The target is thiol methyltransferase 1 from Agaricineae fungi, or possibly one domain of it. Its site is built mostly from loops, with a few helical residues, and mixes prolines and aromatic rings with charged side chains.

Target sequence: MSSEPQAAPEPAQQMPRDIVKPDDLSTWELAWIKGVTPWDAGDVQPSLMEALESSALKIPSRGRALVPGCGAGYDLPYIASVTGLDALGLEVSDTAVKRASEEIDKFKEKTRNPSLKASIELHDFFQFTPQGQGFELIYDHTFFCAIPAFMRNDWGRKVAELVKPGGYLIAICYPMLPYTDTGPPYYLRPEHYDTPLGSKFVKILDKVPEKSSESHEGKERLLVWKRV

The binder is a nanobody with this starting sequence: EVKLVESGGGLVQPGGSLRLSCAASGFTFSDYEMAWYRQTPGKQRDLVADISTEGITEYGDSVKGRFTISRDNTKNTVYLQMNSLKPEDTAVYYCTAIDLGGYDGWGFRMSWGQGTQVTVSS

A model of the two together, with the target as the first chain:
């Protein structure tokens, strides 16, 4: 059969791991400025829709939801519209914040719902401490995989601080690719969430989604925990 | 052109064993990460096991302790030893090669074999 290798990518193409440094959050803004944003799937993931439709989750119609590292913000107005929660996104990139604000405005206009409570803040998730009570829901997509392994326990402690007892964590375990010691994205498997979340969470869903977007098929699992 | 050919599937009773093989050609085998996925009708493909170029292995929770992935770089072949088989292991099993320099998703490209059927039933 053919002995020719597949064509190599153009040398000028960059990957997030060529730009992002875990100890310098400003490098995320650089990735956004350069348009090196392969994590941005352009829409709400079918797996999130499936999780929010599941009878296993009993999300109240009032309260707050949090999306760490929300990127271009597709999930914020969606979560707000289907749950009734006030959806808050956190981002460290000014470029991403601008795009998320535009996405929220477009959604409000398209659906004729100007009172929809979706917003975004320029803020480091690990330094975030909200006023008042915690969140009914946290949605993690392309955030846990974007932090190096040594930060995962800190992520777990922060998630536990922010999710109310009785609340939920929805995580899209993506991308699940073979081992590598570099990133982002970093090597990821469903069990990697277990130690960070510890005994304060009980897993209530762990499955391959019924449907996946093209970028996620074969590379993801839908995980849901309840905060106890 | 990347070519992956799976073999070794078949019908087996619960508690039995099978060994799958995947013959690879069209690329420098030792430079590629390799994996096995499985798919049941109406469901999407699910990761079973993978093995790095350095030989580091990982497994899905449902198969850990029962399945073993290995590779032989001199024969350009990856294997899946499946022990203590259960009816829920019934699926088409696919061999996958991961091109670390690709641009599919977060910079990876996956090439797939045609699959081999494994059926576990009494």

Residues are numbered sequentially along each chain, not by an antibody scheme, and all edits are to the binder. Every structure and every effect on binding here is computed, and none has been tested in the laboratory. The starting design, which has no reliably modelled position on the target, is the current lead until a step improves on it.

Step 1. What does Y103F/D104Q in CDR3 do?

Result: The pair is predicted to be deleterious. It removes a ring hydroxyl and turns an acid into a longer, neutral amide. Neither design docks convincingly, so contacts cannot explain the difference, and the edits are dropped.

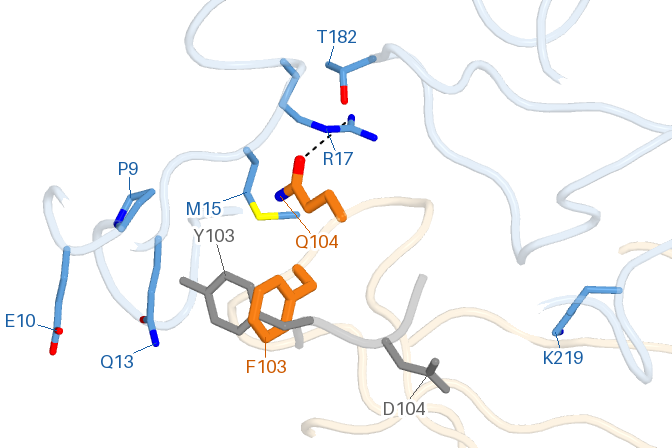
Y103F/D104Q with target residues including M15, R17 and K219, with old side chains in gray, new ones in orange and the target's in blue. Here and below, any dashes link polar atoms that lie close in one sampled model; the text follows the consensus of the predictions, so the two can differ.

Step 2. How does G26A/S52I/F108I, with one edit in each CDR, fare?

Result: Predicted binding is reduced. Positions 26 and 52 gain nonpolar bulk, while 108 trades a ring for a branched chain. The binder's placement remains uncertain, and the current lead stays.

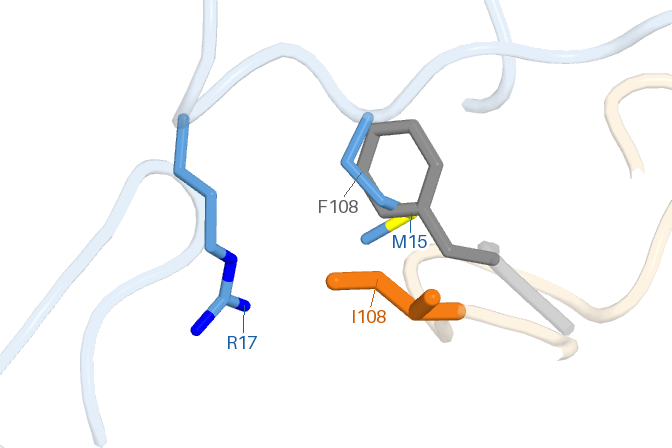
F108I with target M15 and R17, the old binder overlaid on the new pose.

Step 3. What follows from I98N/G102P/G105S in CDR3?

Result: The combination is computed to be unfavorable and is discarded. A hydrophobic side chain becomes polar, and two flexible glycines give way to more restricted residues. This may limit the loop's shapes, but there is no dependable complex to confirm it.

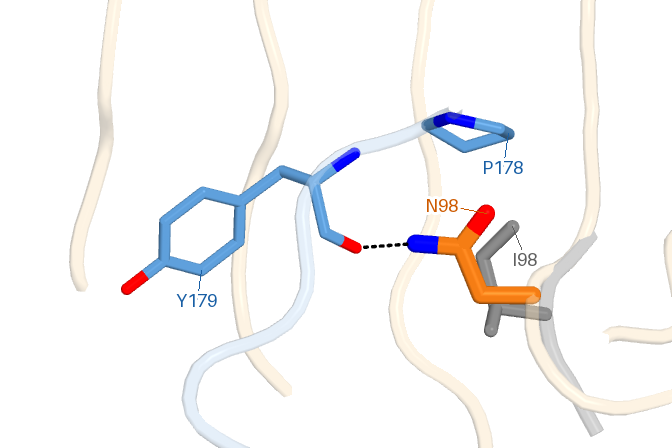
I98N with target P178 and Y179, the old binder overlaid on the new pose.

Step 4. What is the effect of G26H/W106L?

Result: These edits are predicted to be deleterious and are not kept. CDR1 gains an imidazole ring, and CDR3 exchanges a broad indole for the smaller leucine. With no settled binding mode, the cause stays open.

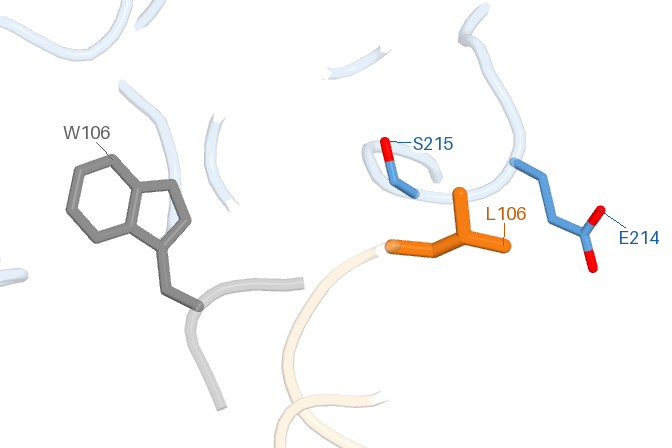
W106L with target E214 and S215, the old binder superposed on the new pose.

Step 5. How does G102A/D104N in CDR3 compare with the current lead?

Result: Predicted binding is reduced. Adding a methyl group and neutralizing an acid are modest chemical changes, and they yield no trustworthy contacts to interpret. Both are dropped.

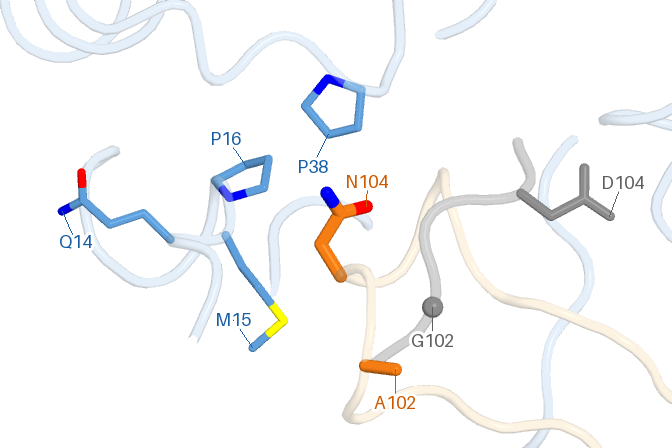
G102A/D104N with target Q14, M15, P16 and P38, the old binder superposed on the new pose.

Step 6. What happens with D99G/D104A/G105Y?

Result: The set is computed to be unfavorable. CDR3 loses two negative charges and gains an aromatic ring in place of a glycine, yet finds no definite seat on the target. The starting design remains the current lead.

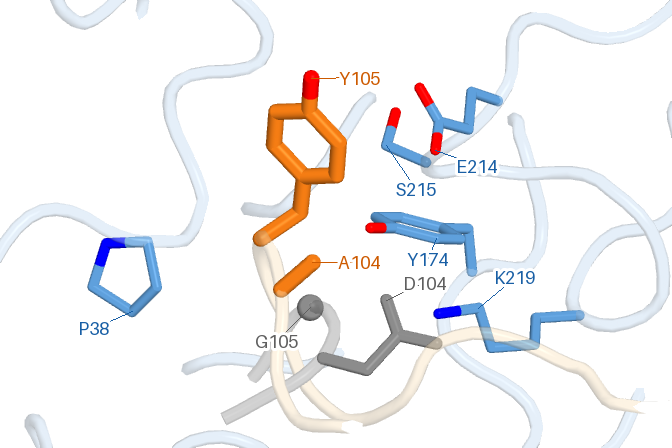
D104A/G105Y with target P38, Y174, E214, S215 and K219.

Step 7. What does E58I/Y103K do?

Result: It is predicted to be deleterious and is set aside. Removing an acid from CDR2 and adding a lysine to CDR3 makes the binder more positive, but its orientation is still unresolved.

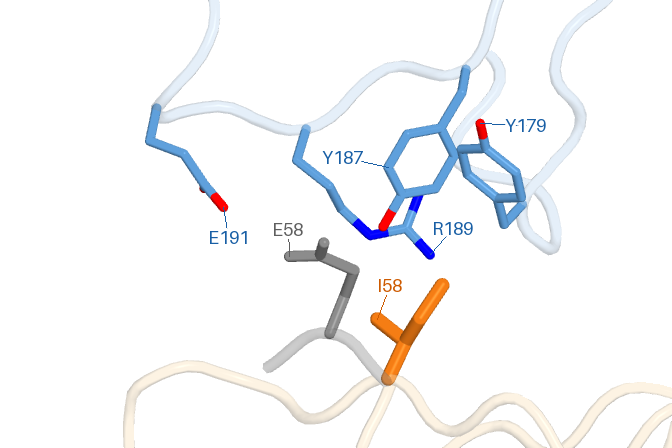
E58I with target Y179, Y187, R189 and E191.

Step 8. How does the design respond to E58R/Y103F/F108I?

Result: Predicted binding is reduced. The charge at CDR2 position 58 is reversed, and CDR3 loses a hydroxyl and an aromatic ring. The model is too uncertain to single out a cause, and no edit is retained.

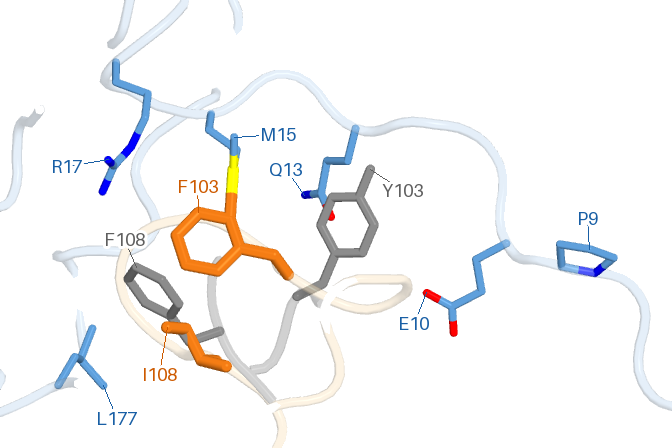
Y103F/F108I with target residues including M15, R17 and L177.

Step 9. What comes of I56F/D104E?

Result: The pair is predicted to be about neutral. Unlike the current lead, this variant has contacts that can be read. F56 in CDR2 rests against target Y179, while E104 in CDR3 lies near target E214, another acid. Aromatic packing may be offset by charge repulsion, though neither edit is tested alone. The current lead is unchanged.

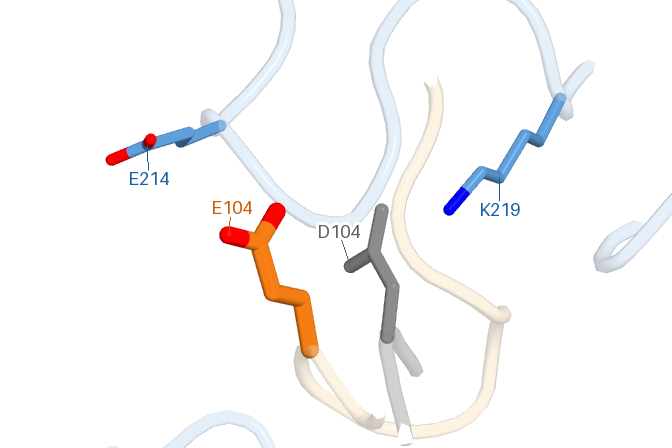
D104E with target E214 and K219.

Step 10. What is the effect of G101F/G105I/W106I in CDR3?

Result: It is computed to be unfavorable and is discarded. Two glycines become bulky hydrophobic residues, and the tryptophan becomes a branched aliphatic one. The added nonpolar side chains bring no well-defined interface.

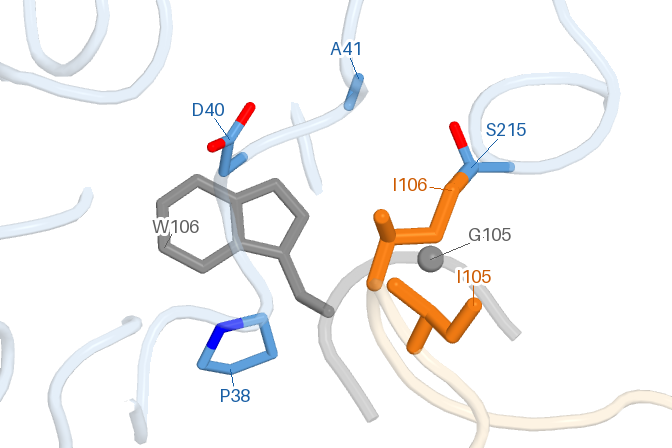
G105I/W106I with target P38, D40, A41 and S215, the old binder overlaid on the new pose.

Step 11. How does E58W/Y103K/W106V fare?

Result: Predicted binding is reduced. CDR2 swaps an acid for a large ring, while CDR3 gives up two aromatic residues for lysine and valine. No reliable contacts account for the decline, and the starting design stays in place.

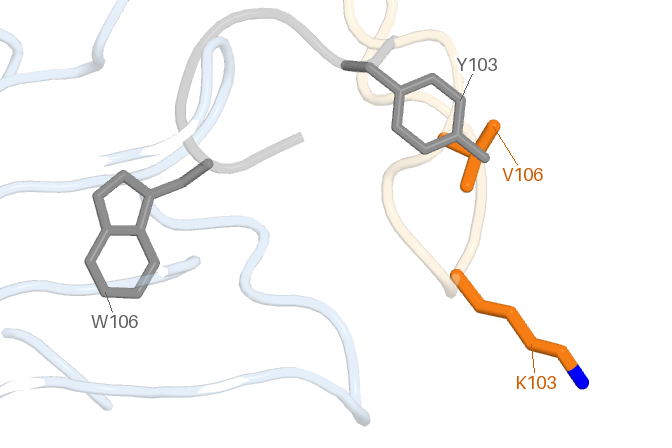
Y103K/W106V, with no target residue near enough to be drawn.

Step 12. What does E33A/E58Q/G101R, spread across the three CDRs, do?

Result: The modelled interface improves greatly, and this design becomes the current lead. The previously unplaced binder now has a defined position. A33 in CDR1 sits against target P178, and Q58 in CDR2 both hydrogen bonds to and leans on target Y187. R101 in CDR3 only grazes target M15.

A small nonpolar alanine plausibly suits the proline ring better than a carboxylate, which is costly to bury. Glutamine keeps glutamate's reach, sheds its charge and can donate as well as accept hydrogen bonds. That may suit Y187 better than the isoleucine, arginine or tryptophan tried earlier, although each came with other edits. The contacts point toward positions 33 and 58, but the gain belongs to all three edits together.

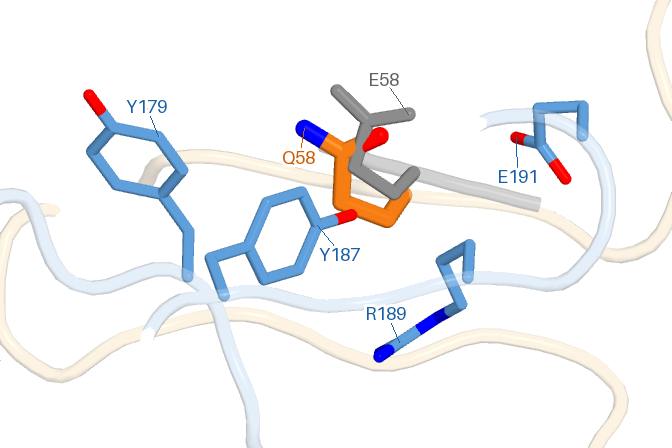
E58Q with target Y179, Y187, R189 and E191.

Step 13. What happens when F108L/R109K is added in CDR3?

Result: The pair is predicted to be beneficial and is carried into the current lead. F108 lies against target L177 and K219. L108 gives up the packing with K219 but keeps the contact with L177 and the backbone hydrogen bond to K219. Where R109 has no consistent partner, K109 rests on target E214 and forms a salt bridge with it.

Leucine seems sufficient for the nonpolar contact, and the shorter lysine may position its charge better than arginine. Their separate contributions are unknown.

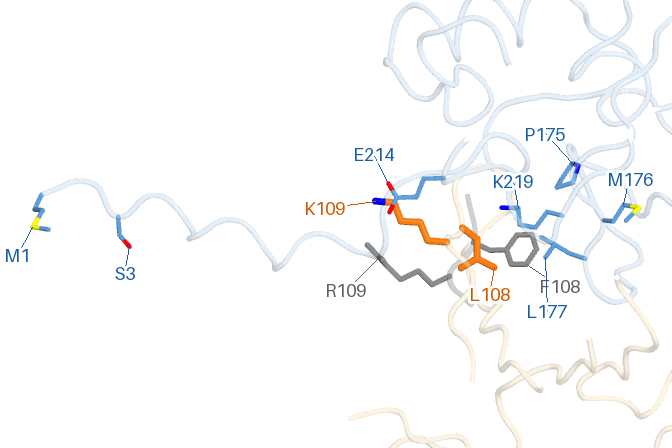
F108L/R109K with target residues including L177, E214 and K219.

Step 14. What follows from D31E/G102R/M110E?

Result: The modelled interface deteriorates, and the edits are dropped. CDR1 position 31 has no lasting target contact with either acid. In CDR3, G102 only brushes target M15, whereas R102 forms a salt bridge with target E10. At position 110, methionine's packing against target K219 becomes a salt bridge from glutamate.

Elsewhere, binder Q44 gains contact with target E217, and binder Y103 with target P16 and P38. However, the framework loses the hydrogen bond from Y37 to the backbone of target G218, the salt bridge from R45 to target E217, and the packing of D46 on target V208. These losses may outweigh the new ion pairs, which often contribute little when exposed to water.

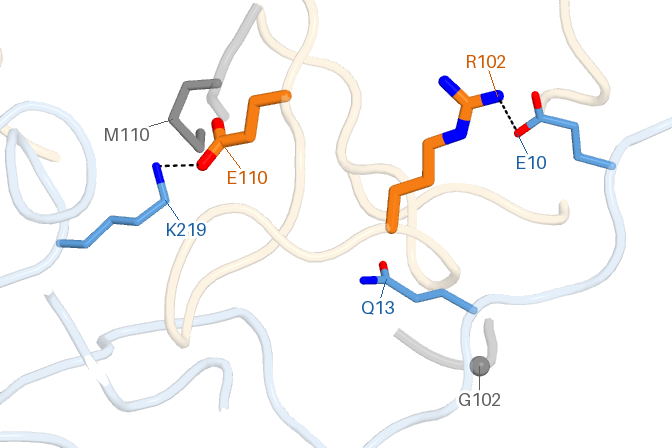
G102R/M110E with target E10, Q13 and K219, the old binder overlaid on the new pose.

Step 15. How does S52W/D104I/K109R compare with the current lead?

Result: Predicted binding is sharply reduced, and the edits are rejected. In the current lead, S52 in CDR2 lightly meets target Y179, while in CDR3, D104 lies against target M15 and P16 and K109 pairs with target E214. The variant can no longer be placed reliably.

Tryptophan may be too large at 52, or isoleucine may disturb the loop at 104. Restoring R109 may cost the salt bridge, but is unlikely to explain everything, since the step 12 design docks with that arginine.

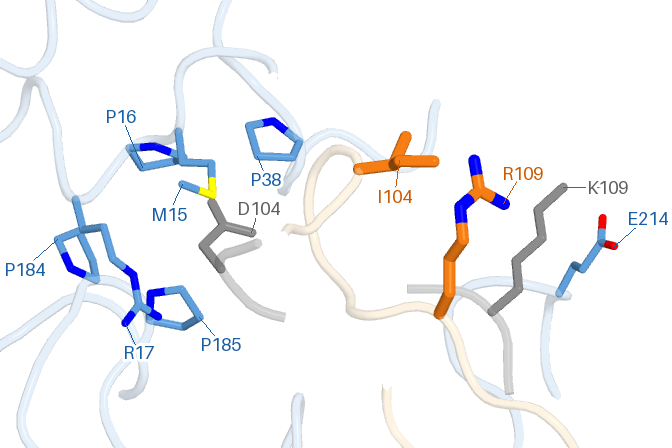
D104I/K109R with target residues including M15, P16 and E214, the variant overlaid on the earlier design's pose.

The best design overall is that of step 13, carrying E33A/E58Q/G101R/F108L/R109K. Its predicted binding is greatly improved over the start, and its interface is modelled with moderate confidence.

Final sequence: EVKLVESGGGLVQPGGSLRLSCAASGFTFSDYAMAWYRQTPGKQRDLVADISTEGITQYGDSVKGRFTISRDNTKNTVYLQMNSLKPEDTAVYYCTAIDLRGYDGWGLKMSWGQGTQVTVSS

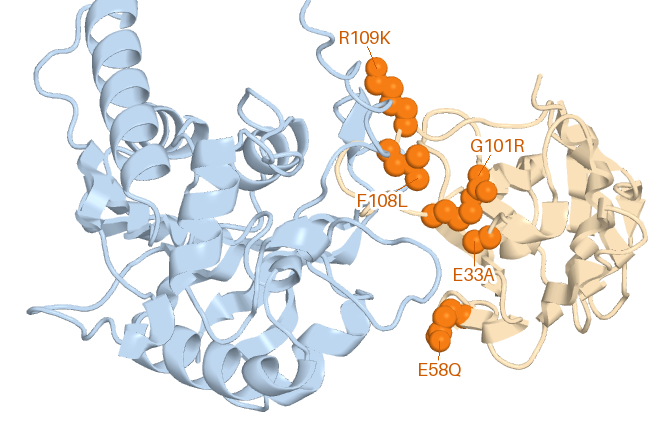
The whole final complex, with the target in pale blue, the binder in pale orange and side chains that differ from the start as orange spheres.

The predictions favor a binder that covers target L177, P178 and Y179 with nonpolar side chains, here A33, I56, I98 and L108. Nearby, they favor a neutral hydrogen-bonding residue at 58 for target Y187. Binder W106 nestles among target P16, P38, W39, C145, A146, Y174, P175, P184 and P185, a largely nonpolar pocket that appears to call for a large aromatic ring. Lysine at 109 complements target E214, while target K219 is held by backbone hydrogen bonds from G105 and L108 and by packing from M110.

Other unedited positions also carry the modelled interface. D50 in CDR2 pairs with target R189, and framework R45 and D46 pair with target E217 and R221, respectively. Binder Y37 and W112 cover target G218, and binder Q44 hydrogen bonds to target S212 and the backbone of P209.

The predictions argue against replacing W106 or G105, crowding position 52, or gaining salt bridges at the expense of framework contacts, though each warning rests on combined edits. They also suggest caution with acids beside target acids, as with E104 near target E214 and the remaining framework D61 near target E191.